Designing a nanobody against a Pseudomonas DUF6508 protein

A binder has two kinds of chemistry to reconcile at this site on a Pseudomonas DUF6508 domain-containing protein. Its helices present aromatic rings and leucines alongside positively charged arginines, and a neighboring loop offers hydrogen-bonding groups. Covering the greasy parts risks burying the polar ones without partners.

All structures and binding effects described here were computed from models, not measured.

The target: MSSTISNNDLSIILTAAPDFKRLKVAGSLDKAWRQTLWLFLHVLYQQGFVLSFDWQAEFAGKEKDLADVGALRVMSLEGVRKVLTAHVRMDRLCEGHLNSIAESGYLEQLVERLNVLRS

The starting nanobody: QVQLQESGGGLVQPGGSLRLSCAASGDVPSILIMGWYRQSPGKQRELVATIDVGGNTDHVYSVKGRFTISRENAKNAWYLQMNSLKPEDTGVYYCHARVNNGGESWGQGTQVTVSS

Here is the predicted structure of the unmutated complex.
Amino acid sequence: MSSTISNNDLSIILTAAPDFKRLKVAGSLDKAWRQTLWLFLHVLYQQGFVLSFDWQAEFAGKEKDLADVGALRVMSLEGVRKVLTAHVRMDRLCEGHLNSIAESGYLEQLVERLNVLRS
Amino acid sequence: QVQLQESGGGLVQPGGSLRLSCAASGDVPSILIMGWYRQSPGKQRELVATIDVGGNTDHVYSVKGRFTISRENAKNAWYLQMNSLKPEDTGVYYCHARVNNGGESWGQGTQVTVSS
């Protein structure tokens, strides 16, 4: 079944988003921050945001696209869902992956693009 | 809390098949991600495959196309179908659950030996 995401779904997801200002002040991920990230993941699953597709095949040879902030700024909702899905599912295969993209600032950019795409 | 119990391990010849089962009990609705891990002698425990609450599966490259993780909701059971087994697949296989608060549960492990 196609998983269409409504503006209401996006609002729920964005309300659960991590407090990136707190991360910048703290200078490192602490236990409370990691708990917030996990709660965000929980909401992504509950709202059906995590897509069922072969993300490894789709991004094979294109791994740079998964961290390209410039491309993200013009990316469609479907594109952002695919990229965020790829990071969420990659984190299952590589412990600490989501923490790394949070520390790099890329996760914040993903969340901000979702906020812009909410009409 | 979630409790996990594996079964289905054994001795098999190269090219053979096995199906591992993982029965979950306790707070099963809290499970977000189930996984199978394995540990070969002298090596660290490594991920094999995961399945999330939405049914999305991911397999590591070394088993993709040969192993399939699946779920049977009516039985609170998860499976790892292992086909085209190789001696390199030998190890102890563990069922793993991650729940919605980030907590983890592990099974006791089941031995898989692939040898001629």

Residues are numbered sequentially along each chain, without antibody numbering conventions. Every mutation was in the nanobody, and each variant was made from and compared with the working design, the best one up to that point.

The first variant combined N100→L and G102→L in CDR3. N100 lay against target H42 and made a backbone hydrogen bond to target W38, which G102 only grazed. Predicted binding went down. The leucines packed on H42 and W38, but the hydrogen bond disappeared, suggesting that the loop had shifted.

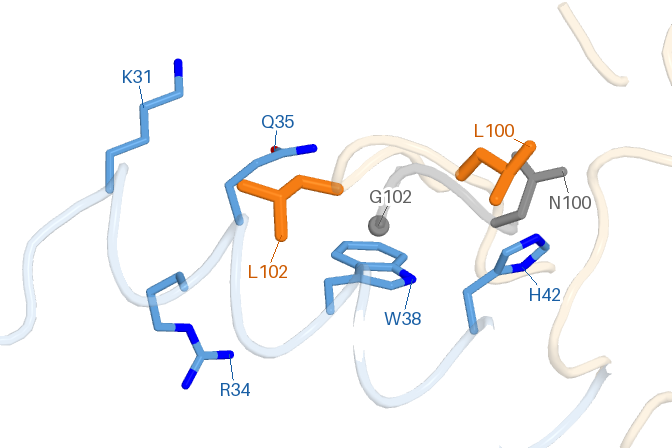
N100→L and G102→L near target Q35, W38 and H42, with old side chains gray, new ones orange and target residues blue. Only one of the repeated predictions is pictured each time, with dashes for its possible hydrogen bonds; the text goes by what most predictions agree on, which may be fewer bonds.

Next came T50→F in CDR2 and N101→D in CDR3. T50 rested on target R92, while N101 brushed target Q35 and W38. The predicted effect was a reduction in binding. The model found no reliable placement for the nanobody. A ring may have crowded R92, though the new charge could also have been responsible.

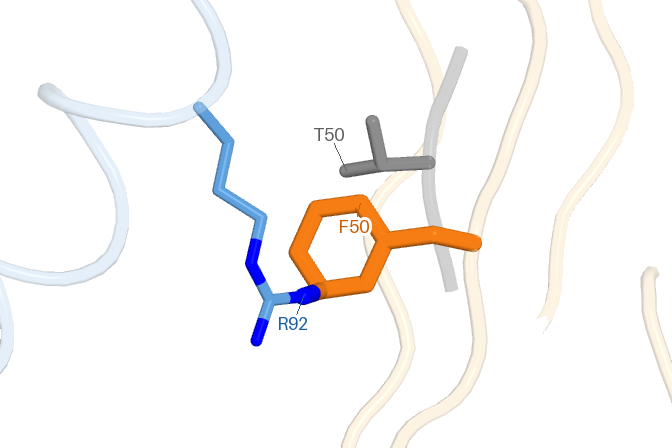
T50→F beside target R92.

I33→Y in CDR1 was paired with N56→W in CDR2. I33 hardly reached target W38, Y45 and R92, while N56 hydrogen-bonded to target S52 and packed on it and R89. The pair roughly preserved predicted binding and was not kept. Y33 packed on W38 and R92, and W56 spread across target S52 through W55 and R89. The added packing may have merely offset the lost hydrogen bonds.

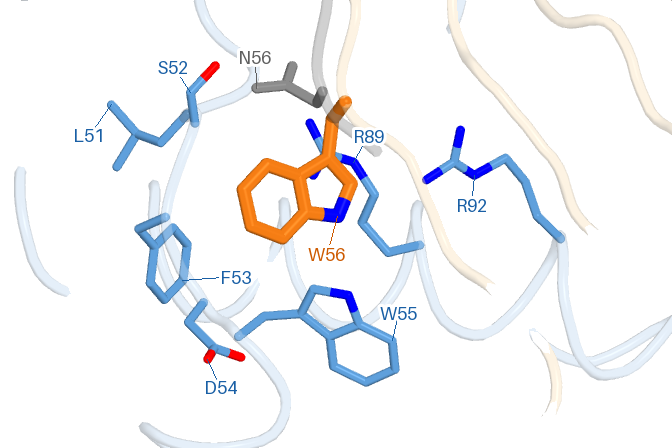
N56→W among target S52, F53, D54, W55 and R89.

Another variant carried D58→V in CDR2 and R98→S in CDR3. D58 formed salt bridges with target R89 and R92, hydrogen-bonded to target W55 and touched L93. R98 lay on target W38. The result was a much looser predicted binder, with no dependable pose. Removing the arginines' charge partner was a plausible cause, as was uncovering W38.

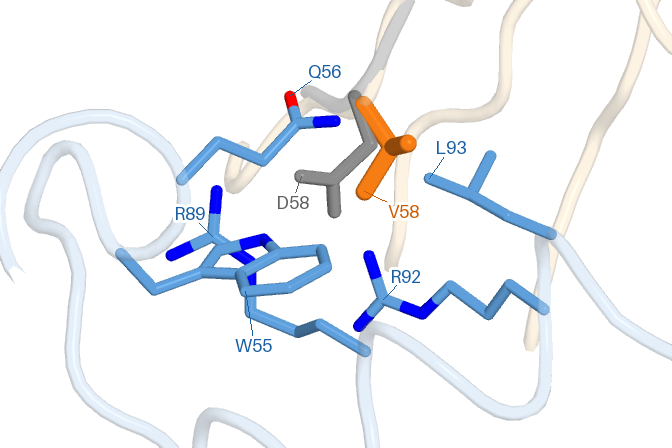
D58→V, overlaid on the earlier pose, with target W55, R89, R92 and L93.

Those two positions changed again in D58→S and R98→Y, joined by I33→L at a lightly engaged position. Together they strongly disfavored binding in the model, which could not settle on a complex. Serine can hydrogen-bond but cannot form salt bridges, though three simultaneous changes left the cause open.

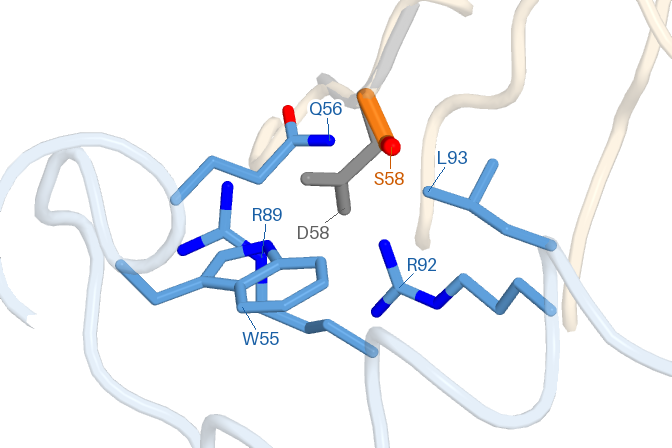
D58→S, overlaid on the earlier pose, with target W55, R89, R92 and L93.

D58→E and N100→Q each added a methylene, one beside the target's arginines and the other beside its H42. Predicted binding went up, and this became the working design. E58 kept the W55 hydrogen bond and R89 salt bridge, and now packed on R92 instead of bridging to it. Q100 retained its predecessor's contacts, and binder T50 gained a hydrogen bond to R92. The longer acid may have fitted better, but neither mutation was tested alone.

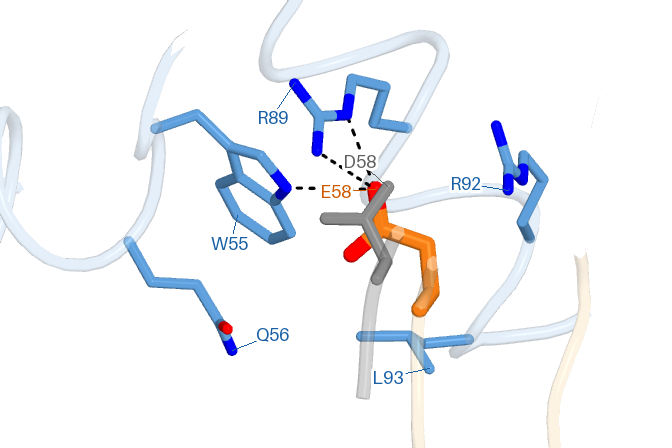
D58→E among target W55, R89, R92 and L93.

G54→I placed a side chain on a CDR2 residue that had only skimmed target S52. The predicted effect was an improvement, and it was carried forward. I54 packed on target Y45 and V50, apparently covering an unused hydrophobic patch. Binder D52 and N56 also gained hydrogen bonds to Y45 and the target L51 backbone, although two hydrogen bonds to target R92 were lost.

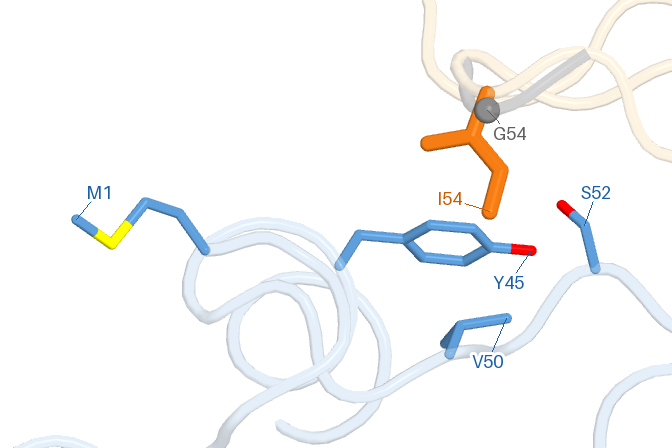
G54→I near target Y45, V50 and S52.

T57→E, E58→W and N101→F came together. T57 was marginally in contact with target R89, E58 formed a salt bridge with it, and N101 made a backbone hydrogen bond to target Q35. The combination greatly loosened predicted binding, leaving no credible pose. An acid at 57 apparently could not stand in for one at 58, though either new ring might also have clashed.

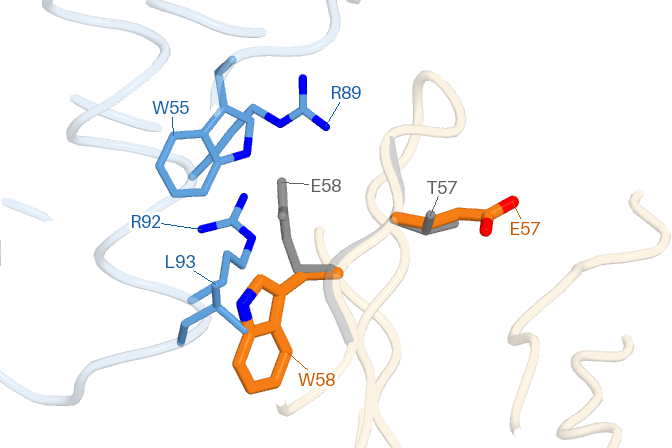
T57→E and E58→W, overlaid on the earlier pose, with target W55, R89, R92 and L93.

The following variant had L32→N in CDR1 and G102→F. L32 packed on target W38 and H42, and G102 sat at the fringe of target Q35 and W38. This was a far weaker predicted binder. N32 scarcely reached the rings, F102 found no stable contact, and binder V99 and Q100 lost their backbone hydrogen bonds to W38. Both loops seemed to have loosened around that tryptophan.

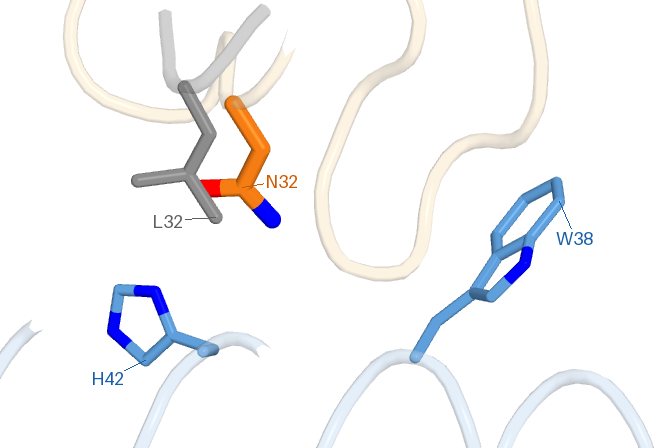
L32→N beside target W38 and H42.

I33→G removed a side chain that by now packed on target W38 and R92. On its own, it heavily disfavored modelled binding, and no trustworthy pose emerged. The isoleucine probably filled space between those residues, and may also have steadied CDR1.

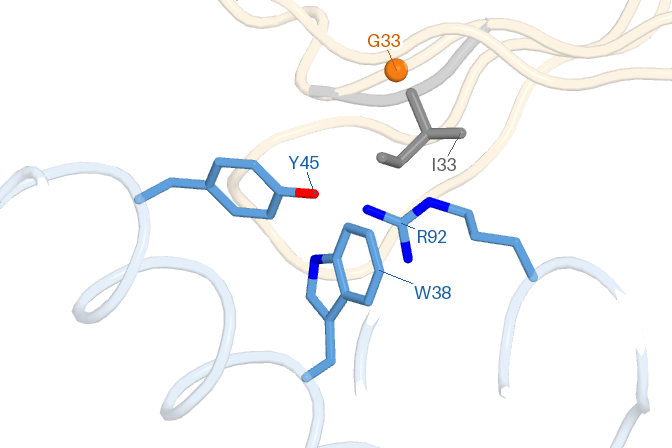
I33→G, overlaid on the earlier pose, with target W38, Y45 and R92.

G102→A added just a methyl group at the edge of target Q35 and W38. Predicted binding fell. A102 packed on W38 and two hydrogen bonds to target R92 returned, so the contacts did not explain the decline. Since leucine and phenylalanine here had also appeared in poorer variants, the loop may need glycine's backbone freedom.

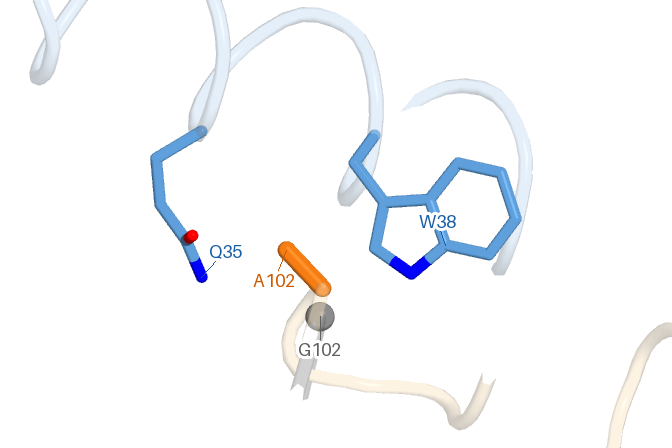
G102→A near target Q35 and W38.

I33→P and N101→F altered the residue packed on target W38 and R92 and the one bonded through its backbone to target Q35. The predicted effect was a large reduction, without a convincing pose. Proline may have distorted CDR1, but F101 had been in an earlier unplaceable variant too.

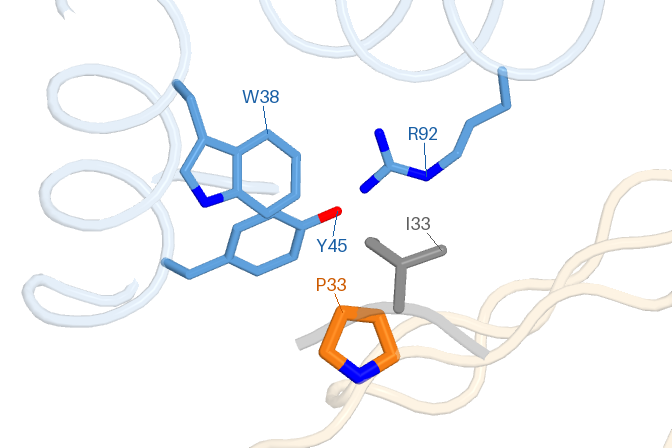
I33→P, overlaid on the earlier pose, with target W38, Y45 and R92.

T50→A, Q100→R and N101→T were then combined. T50 had only faint contact with target R92, Q100 lay on target H42, and the backbones of Q100 and N101 bonded to target W38 and Q35. The trio tightened predicted binding and became the working design. The contacts stayed essentially the same, so they explained neither the gain nor which mutation supplied it.

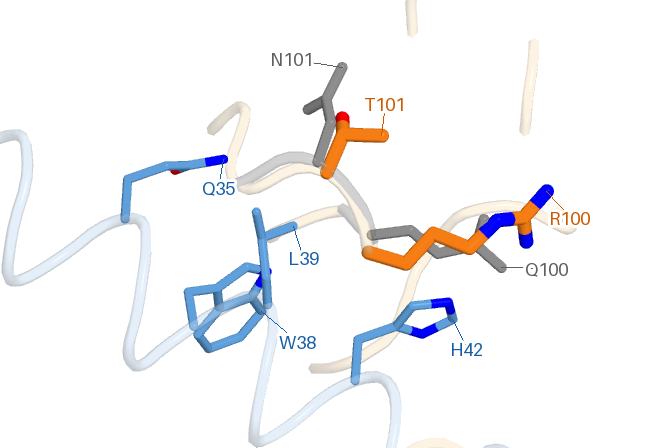
Q100→R and N101→T near target Q35, W38, L39 and H42.

I54→N and V99→N made two hydrophobic residues polar. I54 covered target Y45 and V50, and V99 in CDR3 made a backbone hydrogen bond to target W38. The outcome was a much looser predicted binder. N99 kept its bond, but N54 lost V50 and binder N56 lost its bond to target L51. That pointed toward position 54, although V99 may have supported its own loop.

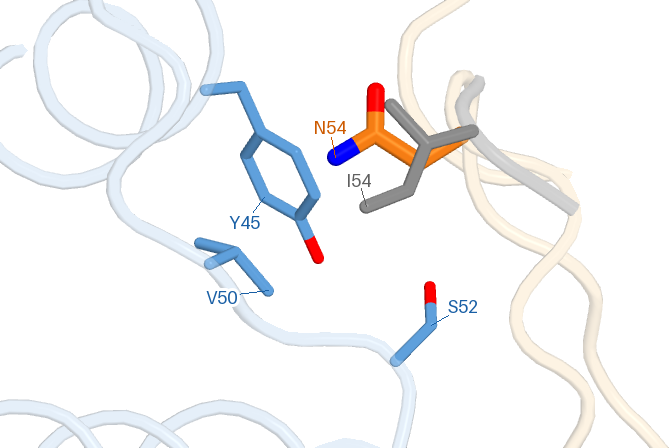
I54→N near target Y45, V50 and S52.

N56→L, E58→D and R100→L changed the residues bonded to target L51 and S52, to W55 and R89, and to W38, respectively. They sharply disfavored predicted binding. D58 bridged to both target arginines, but L56 and L100 made none of their predecessors' hydrogen bonds, and binder I54 slipped off target V50. Those losses probably outweighed the extra salt bridge.

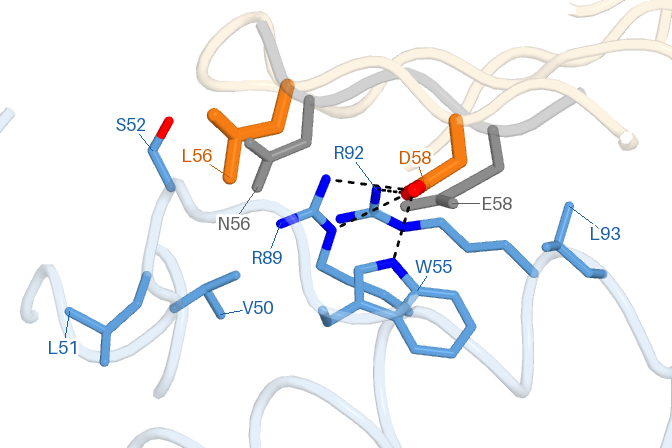
N56→L and E58→D among target L51, S52, W55, R89 and R92.

E58→D was also tried with L32→V and N56→G. Besides the acid facing the arginines, this shortened the leucine lying on target W38, H42 and Y45 and removed the amide at target L51 and S52. Predicted binding dropped. D58 again bridged to both arginines, but V32 fell short of H42 and G56 made almost no contact. New packing by binder I54 on L51 and S52 apparently did not compensate.

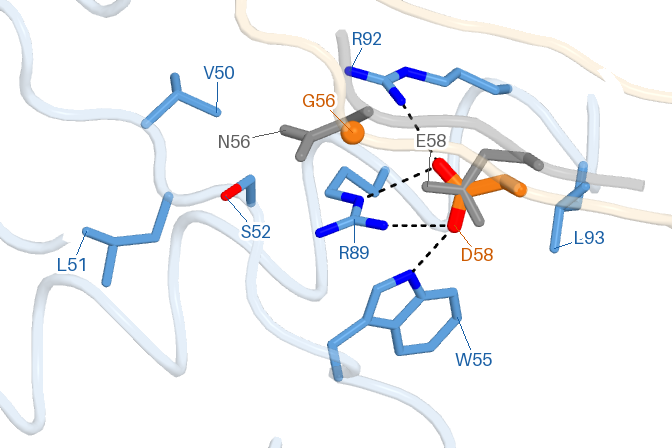
N56→G and E58→D among target L51, S52, W55, R89 and R92.

E58→G, R98→K and R100→L replaced the side chains resting on the target's arginines, W38 and H42, respectively. The effect was a steep predicted reduction, and the nanobody could not be reliably placed. This happened whenever position 58 lost its acid, though always alongside other mutations.

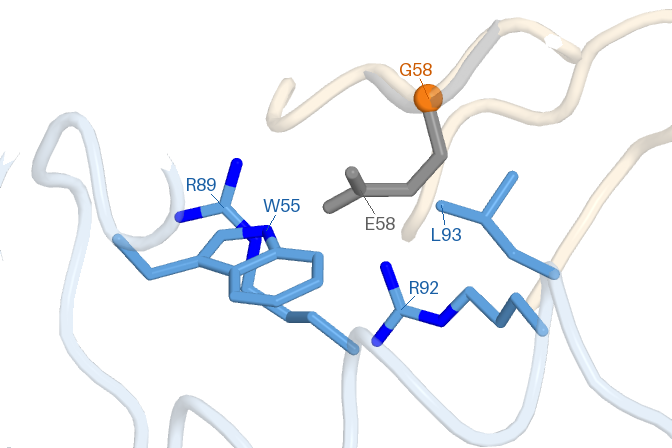
E58→G, overlaid on the earlier pose, with target W55, R89, R92 and L93.

N56→M and R100→T changed the amide bonded to target L51 and S52 and the arginine lying on target H42. They greatly weakened predicted binding. T100 kept the H42 contact and the backbone bond to target W38, while M56 packed on S52 and target R89 without hydrogen bonds. Losing those bonds, without tryptophan's broad coverage in return, was the likelier cause.

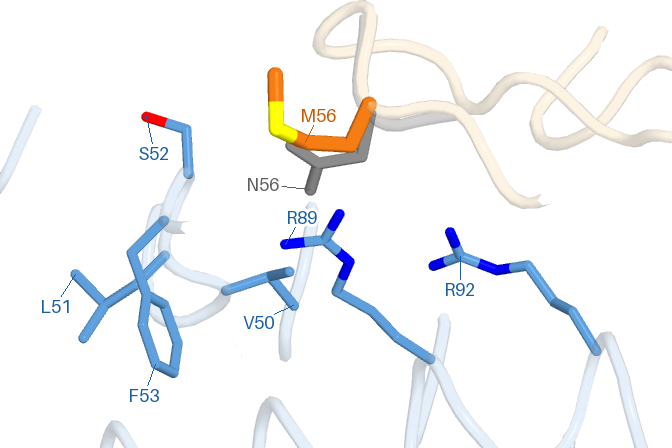
N56→M near target L51, S52, F53, R89 and R92.

The best design carried T50→A, G54→I, D58→E, N100→R and N101→T. It was predicted to bind far better than the starting nanobody, with a confidently modelled interface.

Its sequence: QVQLQESGGGLVQPGGSLRLSCAASGDVPSILIMGWYRQSPGKQRELVAAIDVIGNTEHVYSVKGRFTISRENAKNAWYLQMNSLKPEDTGVYYCHARVRTGGESWGQGTQVTVSS

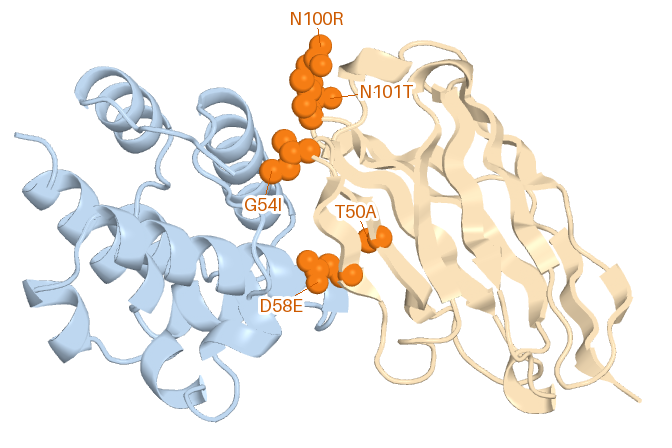
The final complex, with the target pale blue, the binder pale orange and side chains that differ from the start as orange spheres.

The predictions favor a binder that answers target R89 and R92 with acids, here E58 and D52, and covers target Y45 and V50 with a hydrophobic side chain such as I54. Around target W38 and H42, they favor substantial nonpolar residues at binder 32 and 33, with R98 also resting on the tryptophan. Binder 56 suits an asparagine that hydrogen-bonds to the target's L51 and S52, although tryptophan was tolerated alongside Y33. In CDR3, they favor backbone hydrogen bonds from 99 through 101 to target W38 and Q35, a polar or charged residue at 100, and glycine at 102.

The clearest things to avoid, each tested alone, are stripping the side chain from binder 33 and adding one at 102. Combined mutations also argue against losing the acid at 58, making 32 or 54 polar, or putting leucine at 100.